Substitutions in a minibinder against a MarR family regulator

The target is a DNA-binding MarR family transcriptional regulator from Thermotogae.

Target sequence: MVDNFEFSSTFLLFSDIERLKFQILKSEMDKYKIHPGQIPILFIVKKNPGISQKDLAEKVMLSTSTVAIMLRRMEKSGFVKKIQDENDRRFYHVYLTEKALKIVEKIFKKLKEFERQSFENFTNEEMELLERLLKKILLNLEAMKDEKHF

Starting binder sequence: NLLLTKEQIEEMLKELAENGATDLYRNILYLFYLYADAIEDGDSDEELIEIAKLIRGHYEEFKAEQ

Computed backbone of the complex, before any changes:
Amino acid sequence: MVDNFEFSSTFLLFSDIERLKFQILKSEMDKYKIHPGQIPILFIVKKNPGISQKDLAEKVMLSTSTVAIMLRRMEKSGFVKKIQDENDRRFYHVYLTEKALKIVEKIFKKLKEFERQSFENFTNEEMELLERLLKKILLNLEAMKDEKHF
Amino acid sequence: NLLLTKEQIEEMLKELAENGATDLYRNILYLFYLYADAIEDGDSDEELIEIAKLIRGHYEEFKAEQ
């Protein structure tokens, strides 16, 4: 019998922060006709030009078949190019197009500004403490995932 | 019917979450986003069926492991 059906204020703040972050970033990404799921691929390929489709799937923690569909749609939209490997024709190397490179730079600038504004008025000591506390939460959540109870 | 409704995919995701199938959940969730995008873009039924087939494949993998 629960008399107080409430979460802690910290938990509710997490929820509010996540919701606002999503809303702000979605509004910015819609301007470029980029879906949130494509953003990690764009940045990973920018940092690793020619990354294999297999290695990309490992970095985003998705199946190769899922990533294959994501890349095919991004190729159709003009964001990526797939180049078949010279020695293994089942193997593809992934590059960003010039269109995607220009957009990624704009997105990166928007994300850096979002980051700066999100932490406006934080001291270096506050940033260091926040990082330690967030890492504790991350470790707890990773432990719950490994237990397969949630 | 070779296509999936939003409700069917959401039911699959709920079942996977309740059973802790996090890798399969992640894959179906991303395929769901692709499916919704493909519908919004007016993609062909053949492209939608391909995505739906992969969603079903991951769900069948989950059911086989139960």

All structures and binding effects described here are computed, and none has been measured.

Trial 1, D41E, ranks about level with the starting design, which stays the best design so far. Asp41, on the binder's second helix, forms a salt bridge with target Arg73. The longer glutamate finds no lasting partner, but binder Asp37 picks up a bridge to the same arginine, which may make up for the loss.

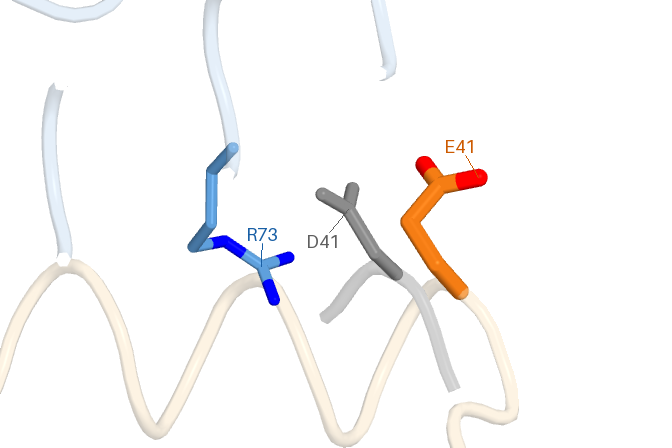
D41E beside target Arg73, with the old side chain in gray, the new one in orange and the target in blue. Only one of the repeated predictions is pictured each time, with dashes for its possible hydrogen bonds; the discussion ignores those that don't recur across predictions.

In trial 2, N27V+D43I+E50D scores far below the start. Binder Asn27 had hydrogen-bonded to target Ser63 and Thr66, while binder Asp43 and Glu50 paired with target Arg73 and Arg72, respectively. The variant cannot be placed reliably on the target. Valine and isoleucine lack the polar groups those bonds need, but the blame cannot be divided among the substitutions.

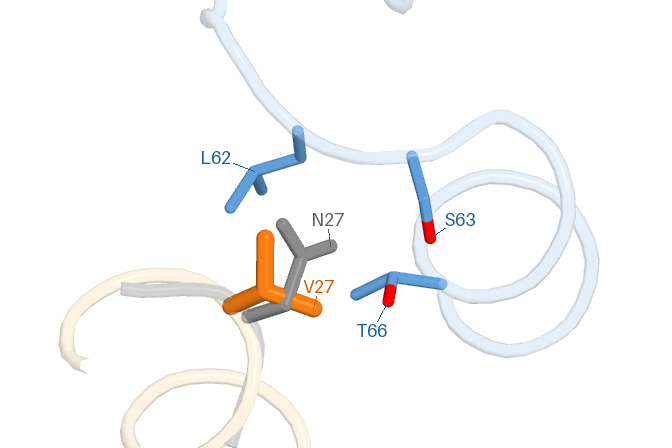
N27V laid onto the earlier design's pose, with target Leu62, Ser63 and Thr66.

Trial 3, L34K, is expected to reduce affinity sharply. Leu34, on the binder's second helix, lies against target Ile69 and Met70, and with lysine there no convincing complex emerges. The likely cost is bringing a charge onto a hydrophobic patch, close to the positive Arg73 of the target.

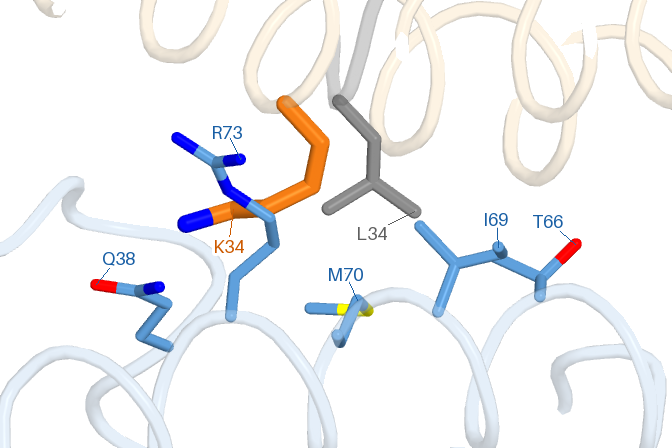
L34K among target Gln38, Thr66, Ile69, Met70 and Arg73.

Trial 4, G20D+N27H+D41A, gives a poorer predicted binder, whose position on the target is uncertain. Binder Gly20 is a loop residue without a regular target contact. Histidine may not reproduce the hydrogen bonds from binder Asn27 to target Ser63 and Thr66, and alanine cannot keep the bridge to target Arg73, though neither effect is isolated.

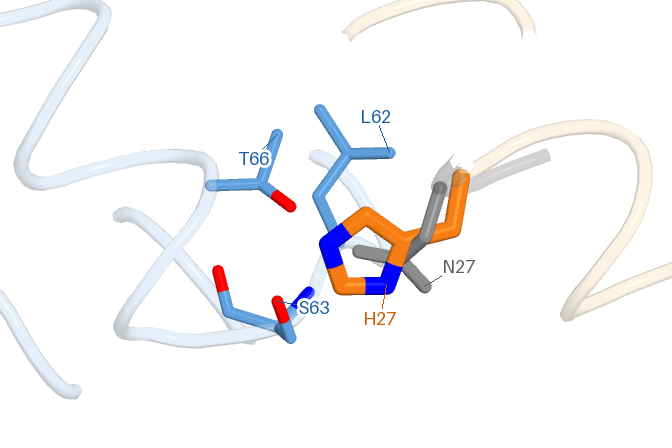
N27H superimposed on the earlier design's pose, near target Leu62, Ser63 and Thr66.

A38G, in trial 5, is computed to be unfavorable. Binder Ala38 only grazes target Arg73, so there is little contact to lose, yet the variant has no dependable docking. Glycine favors helices much less than alanine does, and it may loosen the second helix, which carries much of the interface.

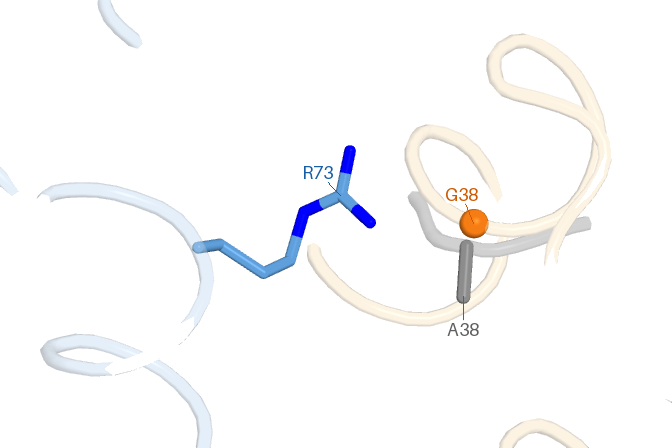
A38G next to target Arg73.

Trial 6, D41L+L54D, ranks worse than the start and leaves the binding mode unresolved. Leu54, on the binder's third helix, had rested against target Ser65 and Ile69, and binder Asp41 had paired with target Arg73. The variant offers a charge to the isoleucine and a hydrocarbon to the arginine, and either mismatch could matter.

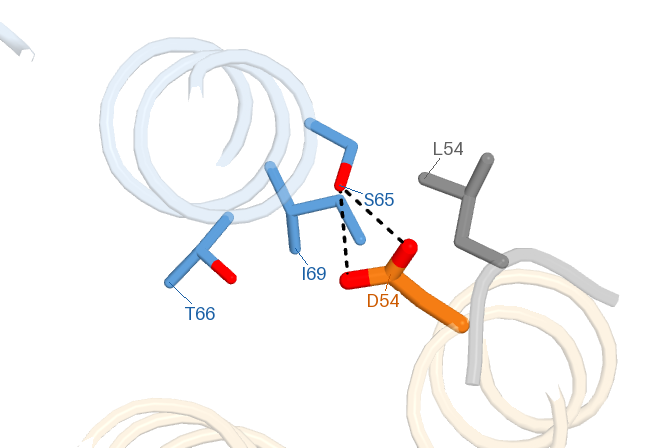
L54D with target Ser65, Thr66 and Ile69.

With L31H, trial 7 yields a much poorer predicted binder. Leu31, on the binder's second helix, sits against target Thr66, and the histidine variant cannot be positioned with confidence. A flat, polar ring is probably a poor match for a spot that accommodates leucine's aliphatic branches.

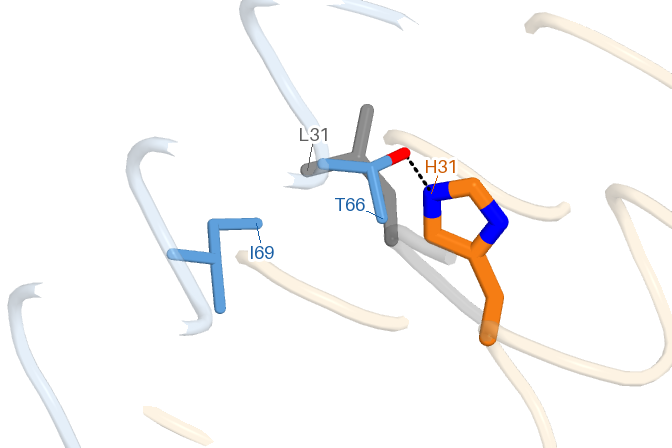
L31H facing target Thr66 and Ile69.

Trial 8, A17S+L31V+D41N, scores below the start, with no trustworthy model of the complex. Ala17, on the binder's first helix, has no persistent target contact. Valine may be too short to meet target Thr66 as the leucine did, and asparagine lacks the charge that paired with target Arg73. Their separate contributions are unknown.

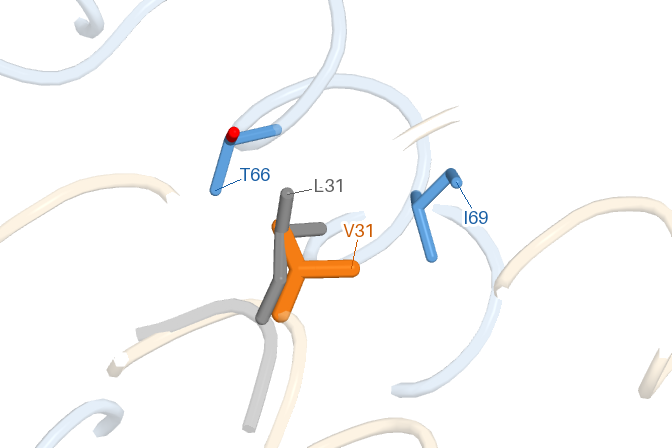
L31V facing target Thr66 and Ile69.

Trial 9, Y30N+F32A, is expected to enhance affinity and becomes the best design so far. Both positions are on the binder's second helix. Tyr30 had covered target Leu62 and Met70, whereas the smaller Asn30 meets only Met70. Binder position 32 has no steady contact before or after.

Elsewhere, binder Tyr33 now leans on target Pro36, binder Glu47 bridges to target Arg73, and binder His58 hydrogen-bonds to target Thr66, while binder Arg26 loses its bond to the backbone of target Val60. Removing aromatic bulk may let the helices settle differently, but the credit belongs to the pair.

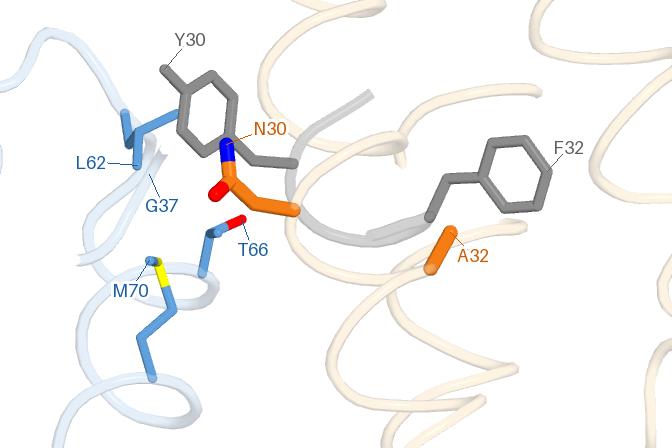
Y30N+F32A with target Gly37, Leu62, Thr66 and Met70.

A38L, in trial 10, leaves the ranking essentially unchanged and is not kept. Leucine lies against target Arg73, which the binder's alanine only brushed. Taken with the glycine result, this suggests that the position benefits from a helix-forming residue and gains little from extra contact.

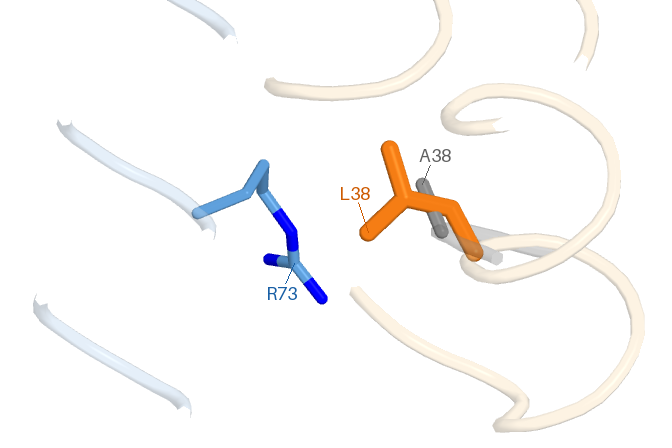
A38L next to target Arg73.

Trial 11, L3F+E15D+R26M, ranks better, and all three substitutions are carried forward. Binder positions 3, in a loop, and 15, on the first helix, make no sustained target contact in either form. Binder Arg26, on the second helix, had hydrogen-bonded to the backbone of target Met61 and lain against target Met61 and Leu62, whereas methionine just skims Leu62. The contacts do not explain the gain, and no single substitution can claim it.

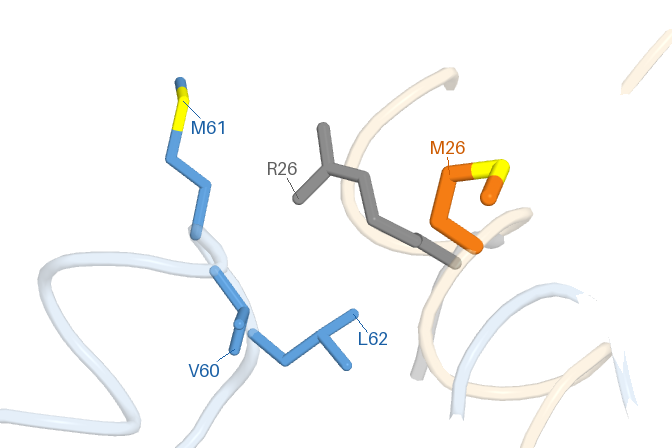
R26M alongside target Val60, Met61 and Leu62.

In trial 12, E50F is computed to be strongly unfavorable. Glu50, on the binder's third helix, both touches target Ile69 and forms a salt bridge with target Arg72. Phenylalanine keeps only the Ile69 contact. Binder Glu47 takes up a bridge to Arg72, but binder His58 loses its hydrogen bond to target Thr66. The site seems to need a charged tip as well as packing, and the neighboring acid apparently cannot compensate.

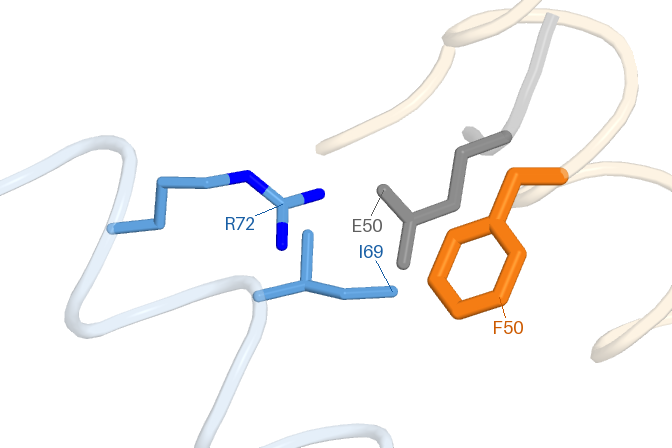
E50F with target Ile69 and Arg72.

Trial 13, E40W+L54Y, scores far below the best design so far. Binder Glu40, on the second helix, had no regular partner, and tryptophan there hardly reaches target Lys33. Binder Tyr54 still meets target Ser65 and Ile69, but binder Glu50 and Ile51 both lose their hold on Ile69, even as binder Glu47 gains a bridge to target Arg72. The larger ring may prop the third helix away, although the tryptophan could also contribute.

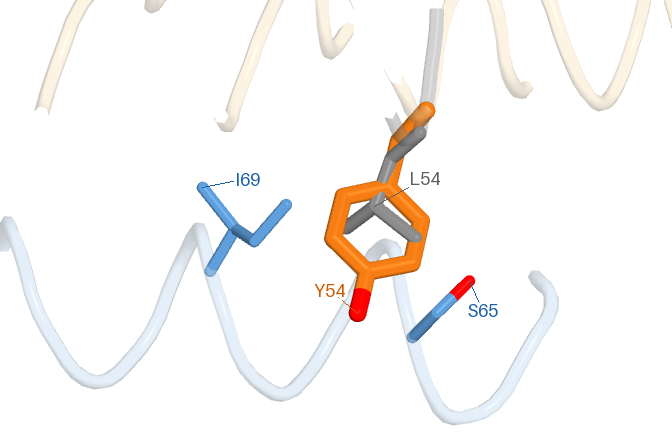
L54Y with target Ser65 and Ile69.

L34Y makes trial 14 a far poorer predicted binder. In the best design so far, binder Leu34 nestles among target Ile69, Met70 and Arg73, and with tyrosine no reliable arrangement is found. The long, rigid side chain probably needs more room than this central site offers.

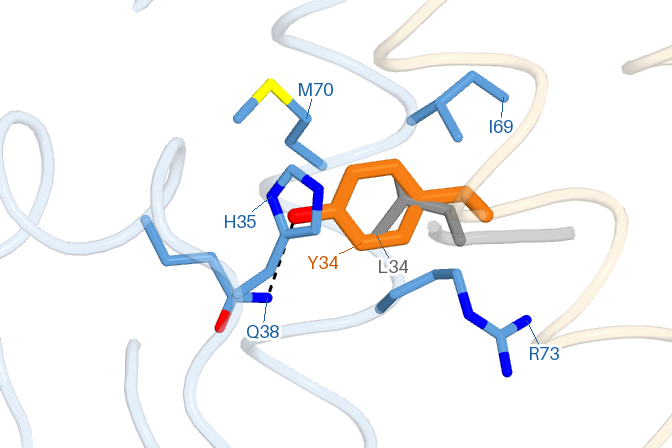
L34Y among target His35, Gln38, Ile69, Met70 and Arg73.

Trial 15, L34V+D37N+D43R, is expected to reduce affinity greatly, and its docking is uncertain. At binder position 34, beta-branched valine suits a helix less well than leucine. Binder Asp37 had packed against and hydrogen-bonded to target His35, contacts that asparagine might alter. Binder Asp43 had bridged from its loop to target Arg73 and Lys76, so arginine there would face like charges. That repulsion is a plausible cause, but it is not tested alone.

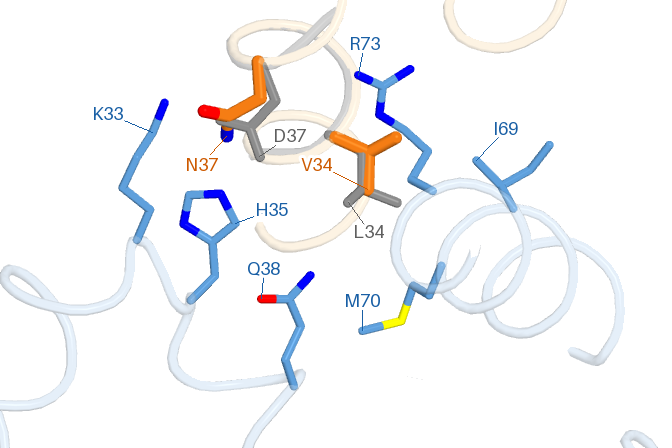
L34V+D37N laid onto the earlier design's pose, with target Lys33, His35, Gln38, Ile69, Met70 and Arg73.

In trial 16, Y33H+D43Q ranks far worse, without a well-defined complex. Binder Tyr33 had spread over target His35 and Pro36, a surface the smaller histidine may cover less well. Glutamine removes the charge that binder Asp43 presented to target Arg73 and Lys76. Either loss, or both, could account for the drop.

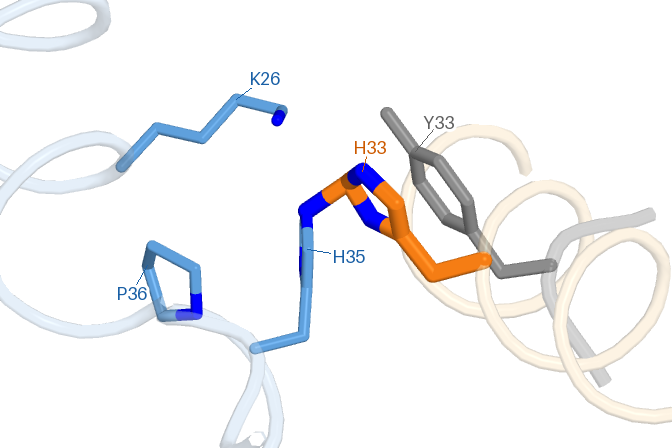
Y33H near target Lys26, His35 and Pro36.

Trial 17, L16I, is computed to be unfavorable. Neither side chain at this position on the binder's first helix holds a contact with the target, and the one interface change, an added bridge from binder Glu47 to target Arg72, does not explain the result. Isoleucine may disturb the binder's own packing.

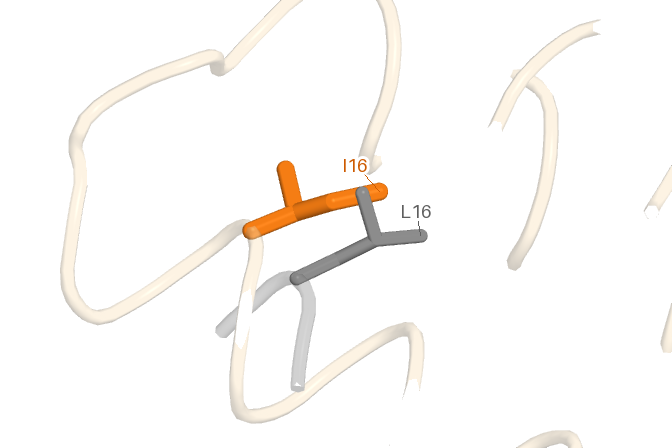
L16I, with no target residue close enough to be drawn.

Trial 18, N27V+Y33F+E50V, scores far below the best design so far and cannot be docked convincingly. Phenylalanine retains the ring that met target His35 and Pro36. The valines, however, can supply neither binder Asn27's hydrogen bonds to target Ser63 and Thr66 nor binder Glu50's bridge to target Arg72. These polar losses are the likelier causes, though their shares are unknown.

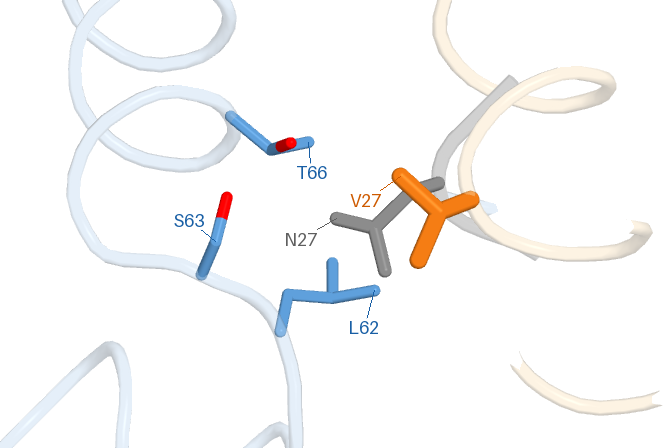
N27V near target Leu62, Ser63 and Thr66.

Trial 19, L34A, gives a better predicted binder and is kept. Alanine gives up the leucine's contacts with target Ile69 and Met70 and still touches target Arg73. Binder Asp37 gains a backbone hydrogen bond with that arginine, and binder Glu47 adds a bridge to target Arg72, though this bridge also appears in poorer variants. A small, helix-favoring residue may let the second helix sit closer, which would fit the results with lysine and tyrosine and is compatible with the valine combination.

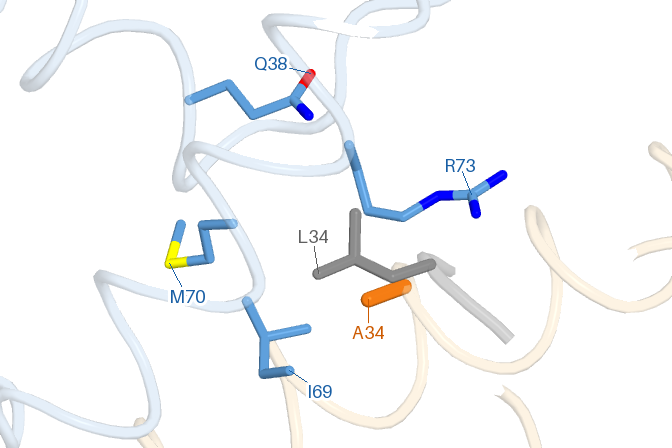
L34A among target Gln38, Ile69, Met70 and Arg73.

The best design overall is that of trial 19, which carries L3F+E15D+R26M+Y30N+F32A+L34A. It ranks far better than the start, and its interface is predicted with confidence.

Final binder sequence: NLFLTKEQIEEMLKDLAENGATDLYMNILNLAYAYADAIEDGDSDEELIEIAKLIRGHYEEFKAEQ

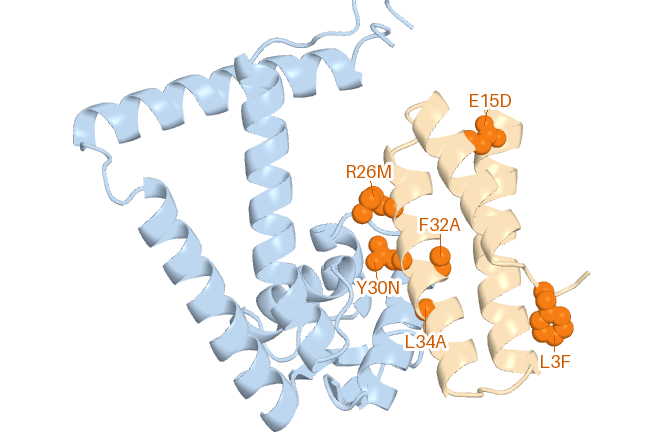
The whole final complex, with the target in pale blue, the binder in pale orange and the side chains that differ from the start as orange spheres.

Against this target, the predictions favor a binder whose second and third helices meet the stretch from target Ser63 to Lys76 with hydrogen bonds at one end, modest side chains in the middle and acids at the other end. Binder Asn27 and His58 supply the hydrogen bonds to target Ser63 and Thr66. Binder Leu31, Ile51 and Leu54 provide aliphatic packing around target Ile69, with binder Asn30 against target Met70 and alanine preferred at binder position 34. To one side, the ring of binder Tyr33 covers target His35 and Pro36, and binder Asp37 bonds to that histidine.

Binder Asp41, Asp43, Glu47 and Glu50 answer the positive charges of target Arg72, Arg73 and Lys76. Among these acids the evidence is most direct for Glu50, while position 41 tolerates glutamate. Every variant replacing binder Asn27 or Asp43 ranks lower, but always with other substitutions present.

The predictions disfavor removing or reversing the acidic charges, putting lysine or tyrosine at binder position 34, histidine at 31 or glycine at 38, and probably placing a charge or a large ring at 54. They do not reward side-chain contact for its own sake: each step up in this series includes a residue that touches less of the target, while the surrounding polar network is largely preserved or extended.